Scientist: The target is a bacterial four helix bundle protein.

Target sequence: MNKLQVTSDKIQVITYKKLKVWQESHKLALLIYSLTRNYPKSEIFGLISQMRRAAISVPANIVEGQARKARKEFIQFLYIAKGSLVELEYFLELSLDLRLTNKAVFESISKQRMLVGRLLEGLIRKLRS

Starting binder: SKEIRKKLKGLRDLLKKFIKEDKKMLKEAKKDGSASKDQLKDLKDAIKDLEEHYERAEDALAN

Backbone model:
């Protein structure tokens, strides 16, 4: 395998990962929006708004970082997106503990959050290598 | 590029929807009177964060 083929393969992997992570993070944002529509609003406005902010921050930072020219800037935006996924993990766990959702829905959305997390980590590793 | 513009348009449209619904929730929370000062501030701050993302997406699309 020569240098040009290895570089071409790396570019193709990065291109695929950029698209996939954005698609799956956009899907996650829609799931969180749908989930929080069912929450009682009178006592938990703060939790609803924070969950929605964290969820949208993921695809927003991915595409905003991708629009930057420098690779280092892109990586920084991806770490911000990763931080938003960590916030979502806490808010989902809190939602289950407060009985705002059930175990089946929690597990389904957590699977999607974990998928986005793996795709983010994979993309960051590829950009740093 | 056309790929980034497509993603930015999708993001902008989603942000517009989220901002509209969160502003409605803020209006209802103020009218209801049951929300605490801190809860109202948190919701206002969350809306501001969404609006900043919206403005950045709009600026990027306008270039």
């Amino acid at each position: 395998m020569n240098k040009l083929q290895v570089t071409s393969d790396k570019i193709q992997v990065i291109t695929y990962k950029k698209l996939k992570v954005w698609q799956e993070s956009h899907k996650l944002a829609l799931l969180i929006y749908s989930l929080t529509r069912n929450y009682p609003k009178s006592e938990i406005f703060g939790l609803i708004s924070q969950m929605r902010r964290a969820a949208i921050s993921v695809p927003a930072n991915i595409v905003e970082g991708q629009a930057r020219k420098a690779r280092k800037e892109f990586i920084q935006f991806l770490y911000i997106a990763k931080g938003s996924l960590v916030e979502l993990e806490y808010f989902l766990e809190l939602s289950l503990d407060l009985r705002l959702t059930n175990k089946a829905v929690f597990e389904s959305i957590s699977k999607q959050r974990m998928l986005v997390g793996r795709l983010l980590e994979g993309l960051i590793r590829k950009l740093r290598s | 590029s056309k790929e980034i513009r497509k993603k930015l348009k999708g993001l902008r449209d989603l942000l517009k929807k989220f901002i509209k619904e969160d502003k409605k929730m803020l209006k209802e929370a103020k009218k209801d009177g049951s929300a605490s000062k801190d809860q109202l501030k948190d919701l206002k701050d969350a809306i501001k964060d969404l609006e900043e993302h919206y403005e950045r997406a709009e600026d990027a699309l306008a270039n």

All structures and binding outcomes here are computed predictions, not laboratory measurements.

What does Q39M do in the binder's second helix?

Colleague: Predicted binding is essentially unchanged. The glutamine hydrogen-bonds to the backbone of target E43, whereas methionine rests against target F45. The nonpolar contact may make up for the polar one. The starting sequence remains the working design.

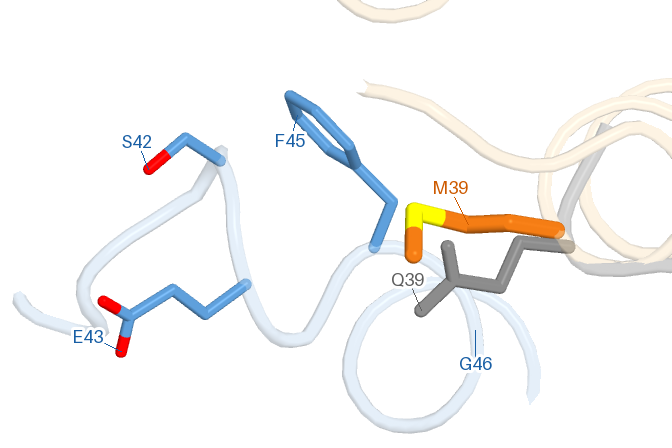
Q39M near target S42, E43, F45 and G46, with the old side chain gray, the new one orange and target residues blue. Dashes in these pictures mark polar contacts in a single prediction; the discussion ignores those that don't recur across predictions.

Scientist: And D22N, in the first helix?

Colleague: That is predicted to be very harmful. Aspartate forms a salt bridge with target R52, and with asparagine the binder cannot be placed reliably. The side chains are nearly the same shape, which suggests that the negative charge matters. D22 stays.

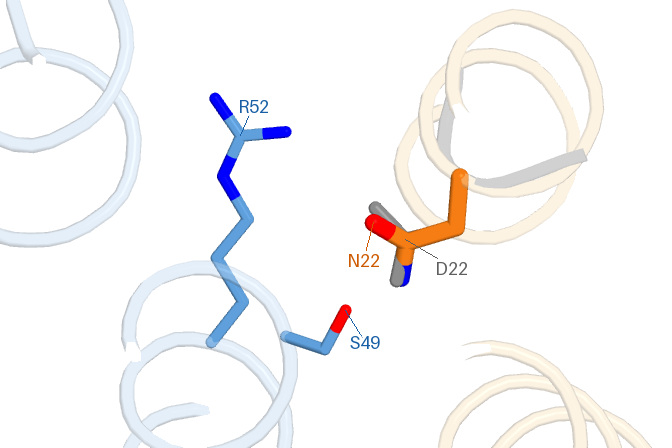
D22N beside target S49 and R52.

Scientist: What about K7Q, earlier in that helix?

Colleague: Predicted binding is improved, and this becomes the working design. Both residues lie against target W22 and V63 and hydrogen-bond to target Q66, while binder E21 loses its packing with target Y33. Those contacts don't explain the gain, though removing a positive charge near target K18 might contribute.

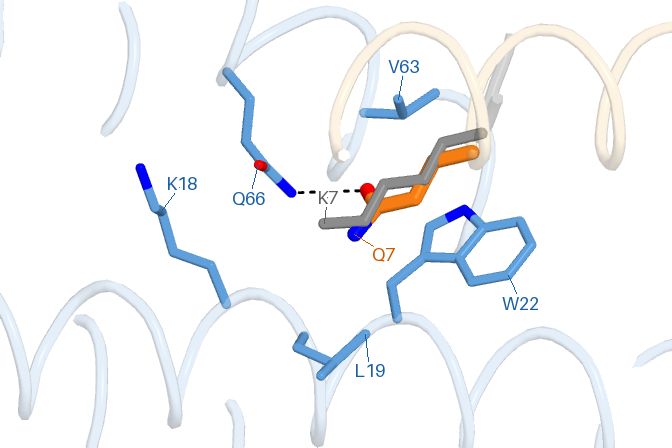
K7Q among target K18, W22, V63 and Q66.

Scientist: How does E21V/D42Q fare, with a mutation in each helix?

Colleague: It is computed to be strongly unfavorable, so neither mutation is kept. Binder E21 loses its salt bridge to target R37, and valine only grazes target R37 and R52. Binder position 42 trades a faint contact with target S49 for faint ones with G46 and Q50. Binder A35 also leaves target F45, although binder K17 no longer sits near the like charge of R37. Either mutation could be responsible.

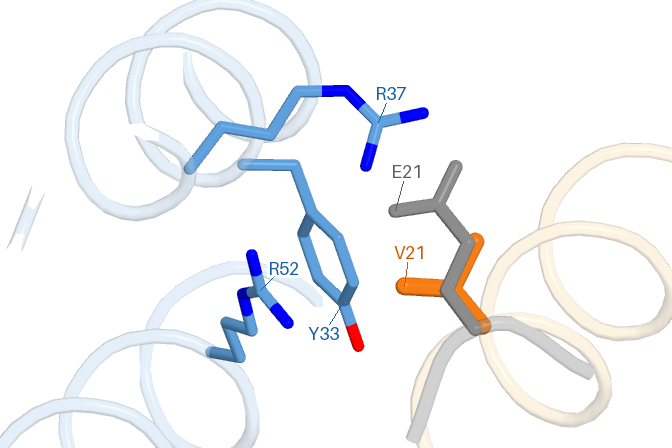
E21V with target Y33, R37 and R52.

Scientist: What happens with D22Y?

Colleague: Predicted binding is sharply reduced. In the working design, the aspartate hydrogen-bonds to target Y33 as well as pairing with target R52. Tyrosine yields no dependable bound arrangement, plausibly because it removes the charge and adds bulk. The aspartate is retained.

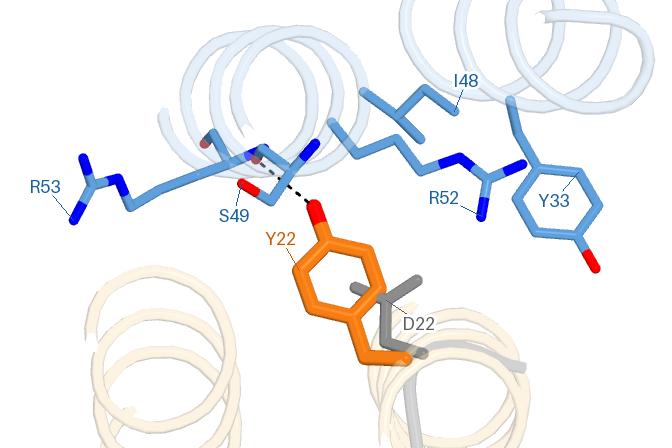
D22Y among target Y33, I48, S49, R52 and R53.

Scientist: And E21I/Q39I?

Colleague: The pair is predicted to be harmful and is set aside. Binder I21 leans on target Y33 instead of bridging to target R37. Binder I39 touches target F45, as glutamine does in the working design, but cannot supply the hydrogen bond to the target's E43 backbone. Either polar loss might contribute.

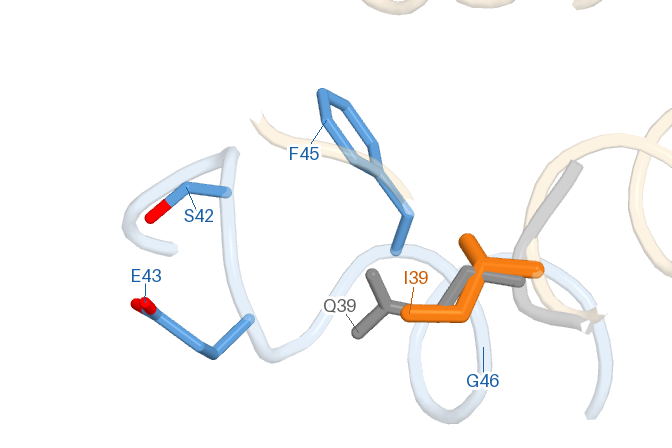
Q39I near target S42, E43, F45 and G46.

Scientist: What does H53R do in the second helix?

Colleague: It is computed to be favorable and joins the working design. Arginine preserves histidine's packing against target A60 and turns a hydrogen bond with target E64 into a salt bridge. A long, reliably positive side chain probably suits that glutamate better than a mostly neutral histidine.

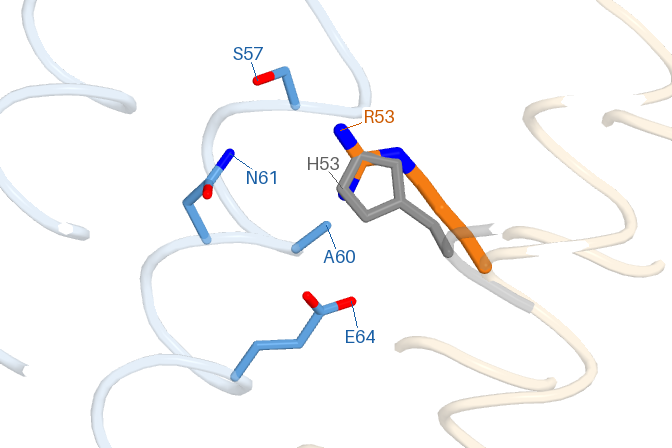
H53R with target S57, A60, N61 and E64.

Scientist: How about F18Y, in the middle of the first helix?

Colleague: Predicted binding stays about level, so F18 remains. Phenylalanine nestles among target A29, L30, Y33 and I56. Tyrosine contacts target Y33, R52 and I56 and hydrogen-bonds to the backbone of target A29. Binder L14, K17 and E21 gain packing, but binder L11 and L50 lose some, and D22 loses its hydrogen bond to target Y33. The gains and losses may cancel.

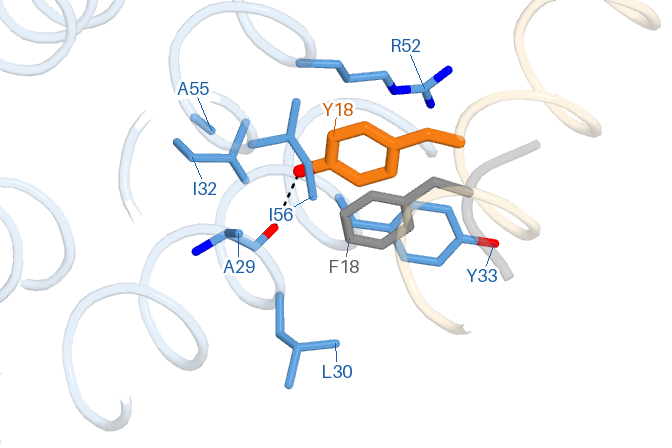
F18Y among target A29, L30, Y33, R52 and I56.

Scientist: And R56V, toward the binder's C-terminus?

Colleague: Predicted binding is greatly reduced, and R56 stays. The arginine forms a salt bridge with target E64, which valine hardly reaches. The lost bridge may be only part of the cause, since valine branches close to the backbone and tends to fit helices poorly.

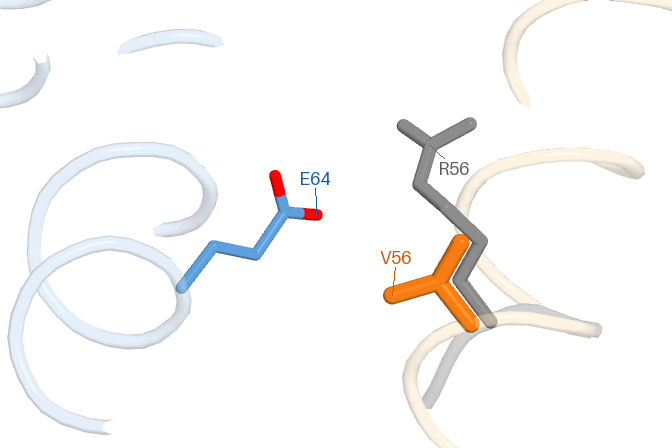
R56V opposite target E64.

Scientist: What comes of L11M/F18W?

Colleague: This design is computed to be highly unfavorable and is dropped. Binder L11 normally sits against target A60 and V63, and F18 against target A29, L30, Y33 and I56. With both replaced, the binder's placement is too uncertain to read contacts from. Crowding is possible, but neither mutation can be singled out.

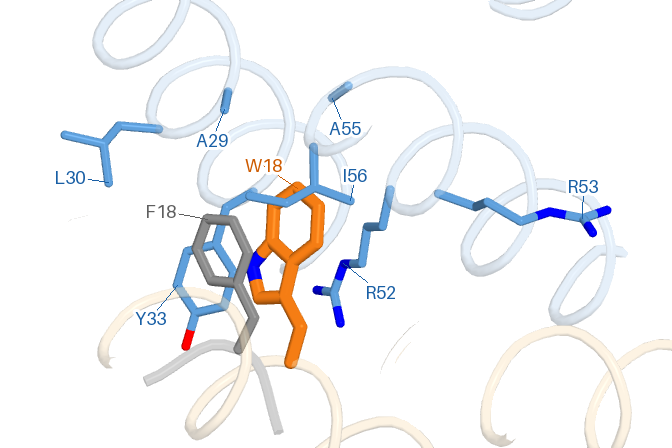
F18W among target A29, L30, Y33 and I56.

Scientist: What about Q7I?

Colleague: It is predicted to be harmless, without displacing Q7. Isoleucine keeps the contacts with target W22 and V63 and adds target L19. The hydrogen bond to target Q66 goes, as does binder I4's packing there. Both polar and nonpolar neutral residues therefore seem acceptable, consistent with lysine's charge being the drawback.

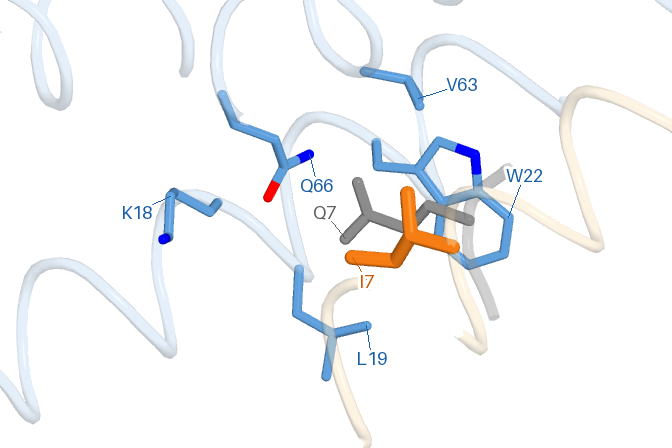
Q7I with target L19, W22, V63 and Q66.

Scientist: How does D22P turn out?

Colleague: Predicted binding is severely reduced, so D22 stays. Proline gives up the bonds to target Y33 and R52 and merely brushes the latter. Binder E21 loses its bridge to target R37, and binder M25 shifts from target F45 and I48 to I44. Missing charge is again a likely cause, perhaps compounded by proline distorting the helix.

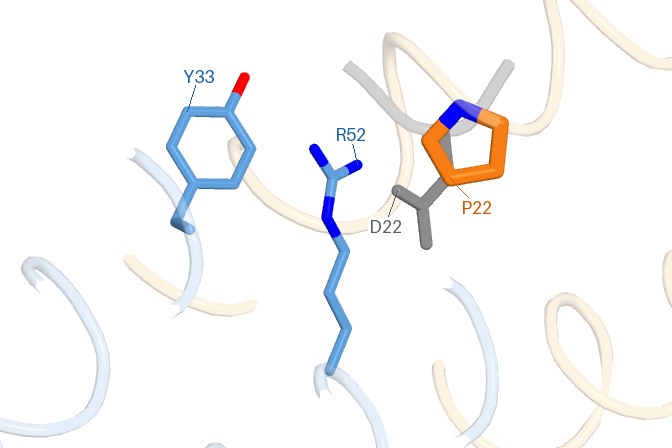
D22P beside target Y33 and R52.

Scientist: And L15F, in the same helix?

Colleague: That mutation is computed to be unfavorable, and leucine is kept. Leucine contacts target I56, while phenylalanine also reaches target A60. Binder L11 picks up target P59, but binder I4 and Q7 lose their packing with target Q66 and V63, respectively. The larger ring may nudge the start of the helix out of position.

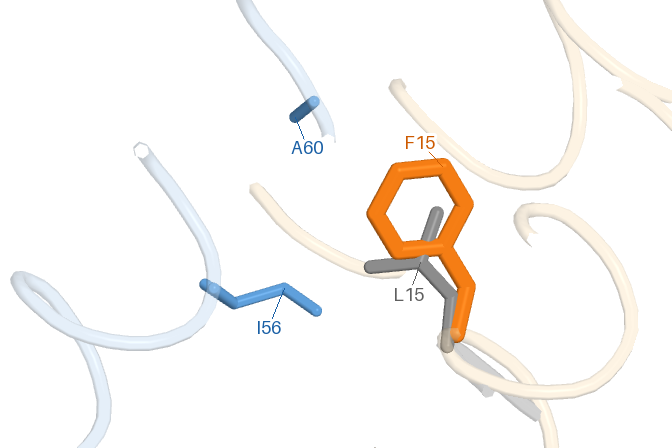
L15F with target I56 and A60.

Scientist: What does Q39D/A46L do in the second helix?

Colleague: The combination is predicted to be helpful, and both mutations enter the working design. Binder position 39 touches target F45 before and after. Binder A46 scarcely meets target S49, whereas leucine lies against target R52 and R53, whose side chains offer hydrocarbon surface below their charged tips. That packing is a plausible source of the gain, though neither mutation appears alone.

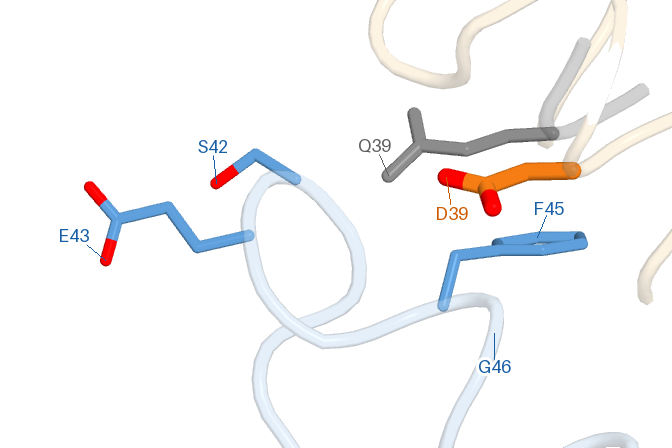
Q39D near target S42, E43, F45 and G46.

Scientist: How about D42S/R56G?

Colleague: Predicted binding is about the same, and the working design stands. Binder D42 only skims target S49, Q50 and R53, while serine hydrogen-bonds to S49, which binder L46 now touches too. Glycine loses the bridge to target E64 and makes no lasting contact. The new contacts may compensate, or the earlier R56V penalty may owe more to valine itself than to the missing bridge.

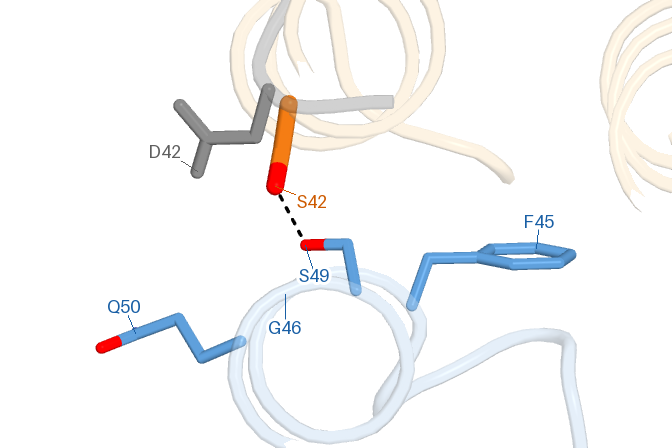
D42S with target F45, G46, S49 and Q50.

Scientist: And E21A/D39N?

Colleague: It is computed to be neutral and isn't carried forward. Binder E21 now bridges to target R37 and R52, and alanine exchanges that for contact with target Y33. Binder position 39 swaps packing against target F45 for hydrogen bonds to the backbone of target S42 and G46, while binder M25 gains target R37 and R52. So E21's bridges appear dispensable, at least in this combination.

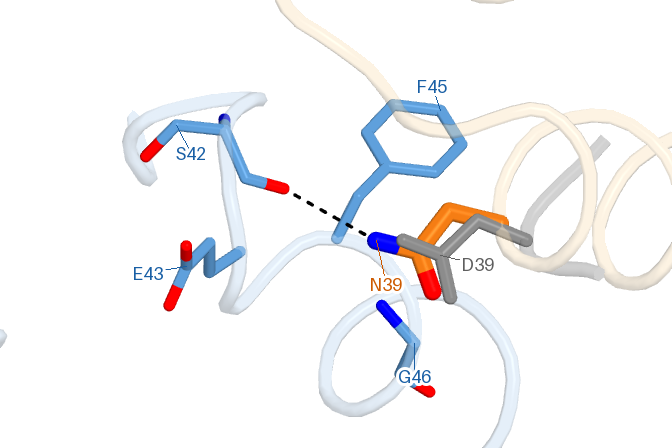
D39N near target S42, E43, F45 and G46.

Scientist: What happens with M25W/D49Q?

Colleague: There is little change in predicted binding, so neither is adopted. In the first helix, tryptophan covers target K41, F45 and I48 as methionine does, and extends to target S49. Binder position 49 stays at the fringe of target R53 either way. The patch seems to have room for a large ring, with no evident reward in this pair.

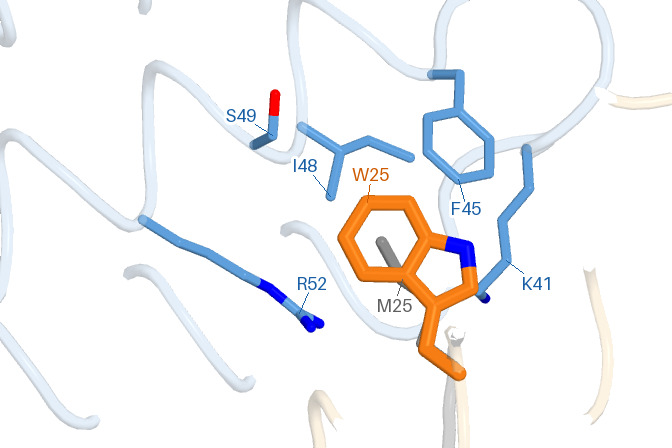
M25W among target K41, F45, I48 and S49.

Scientist: And S34I, in the binder's loop?

Colleague: Predicted binding is effectively unchanged, and S34 stays. Serine touches target S42, and isoleucine adds target K41. Extra nonpolar contact with these polar loop residues probably offers little.

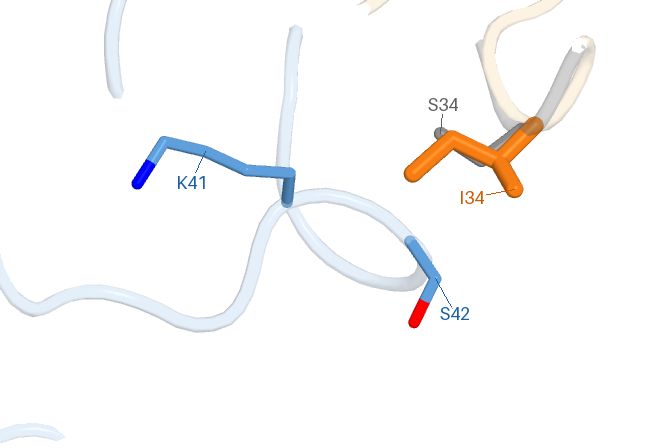
S34I beside target K41 and S42.

Scientist: Which design comes out best overall?

Colleague: The one carrying K7Q/Q39D/A46L/H53R. Its predicted binding is greatly improved over the start, and its interface is modelled with confidence.

Final binder: SKEIRKQLKGLRDLLKKFIKEDKKMLKEAKKDGSASKDDLKDLKDLIKDLEERYERAEDALAN

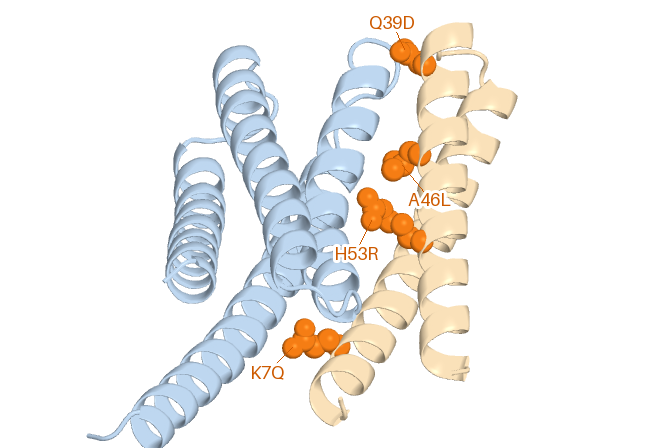
The whole final complex, with the target pale blue, the binder pale orange and side chains that differ from the start as orange spheres.

Scientist: What does this target want from a binder?

Colleague: The predictions most clearly favor aspartate at binder position 22, facing target R52 and Y33. They also favor a neutral residue at 7, arginine at 53 opposite target E64, and leucine at 46 together with aspartate at 39. Binder L8, L11, L14, L15, F18 and L50 form a nonpolar face against target L30, Y33, I56, A60 and V63, while binder M25, A29, A35 and L43 surround target F45.

Binder positions 34 and 39 tolerate some variety, 18 accepts tyrosine, and 25 accepts tryptophan alongside D49Q. Binder E21 and R56 are sensible defaults: small replacements are tolerated in particular pairs, but designs with valine at either position, or isoleucine at 21, fare worse. The predictions also argue against replacing D22, enlarging L15 to phenylalanine, or combining L11M with F18W.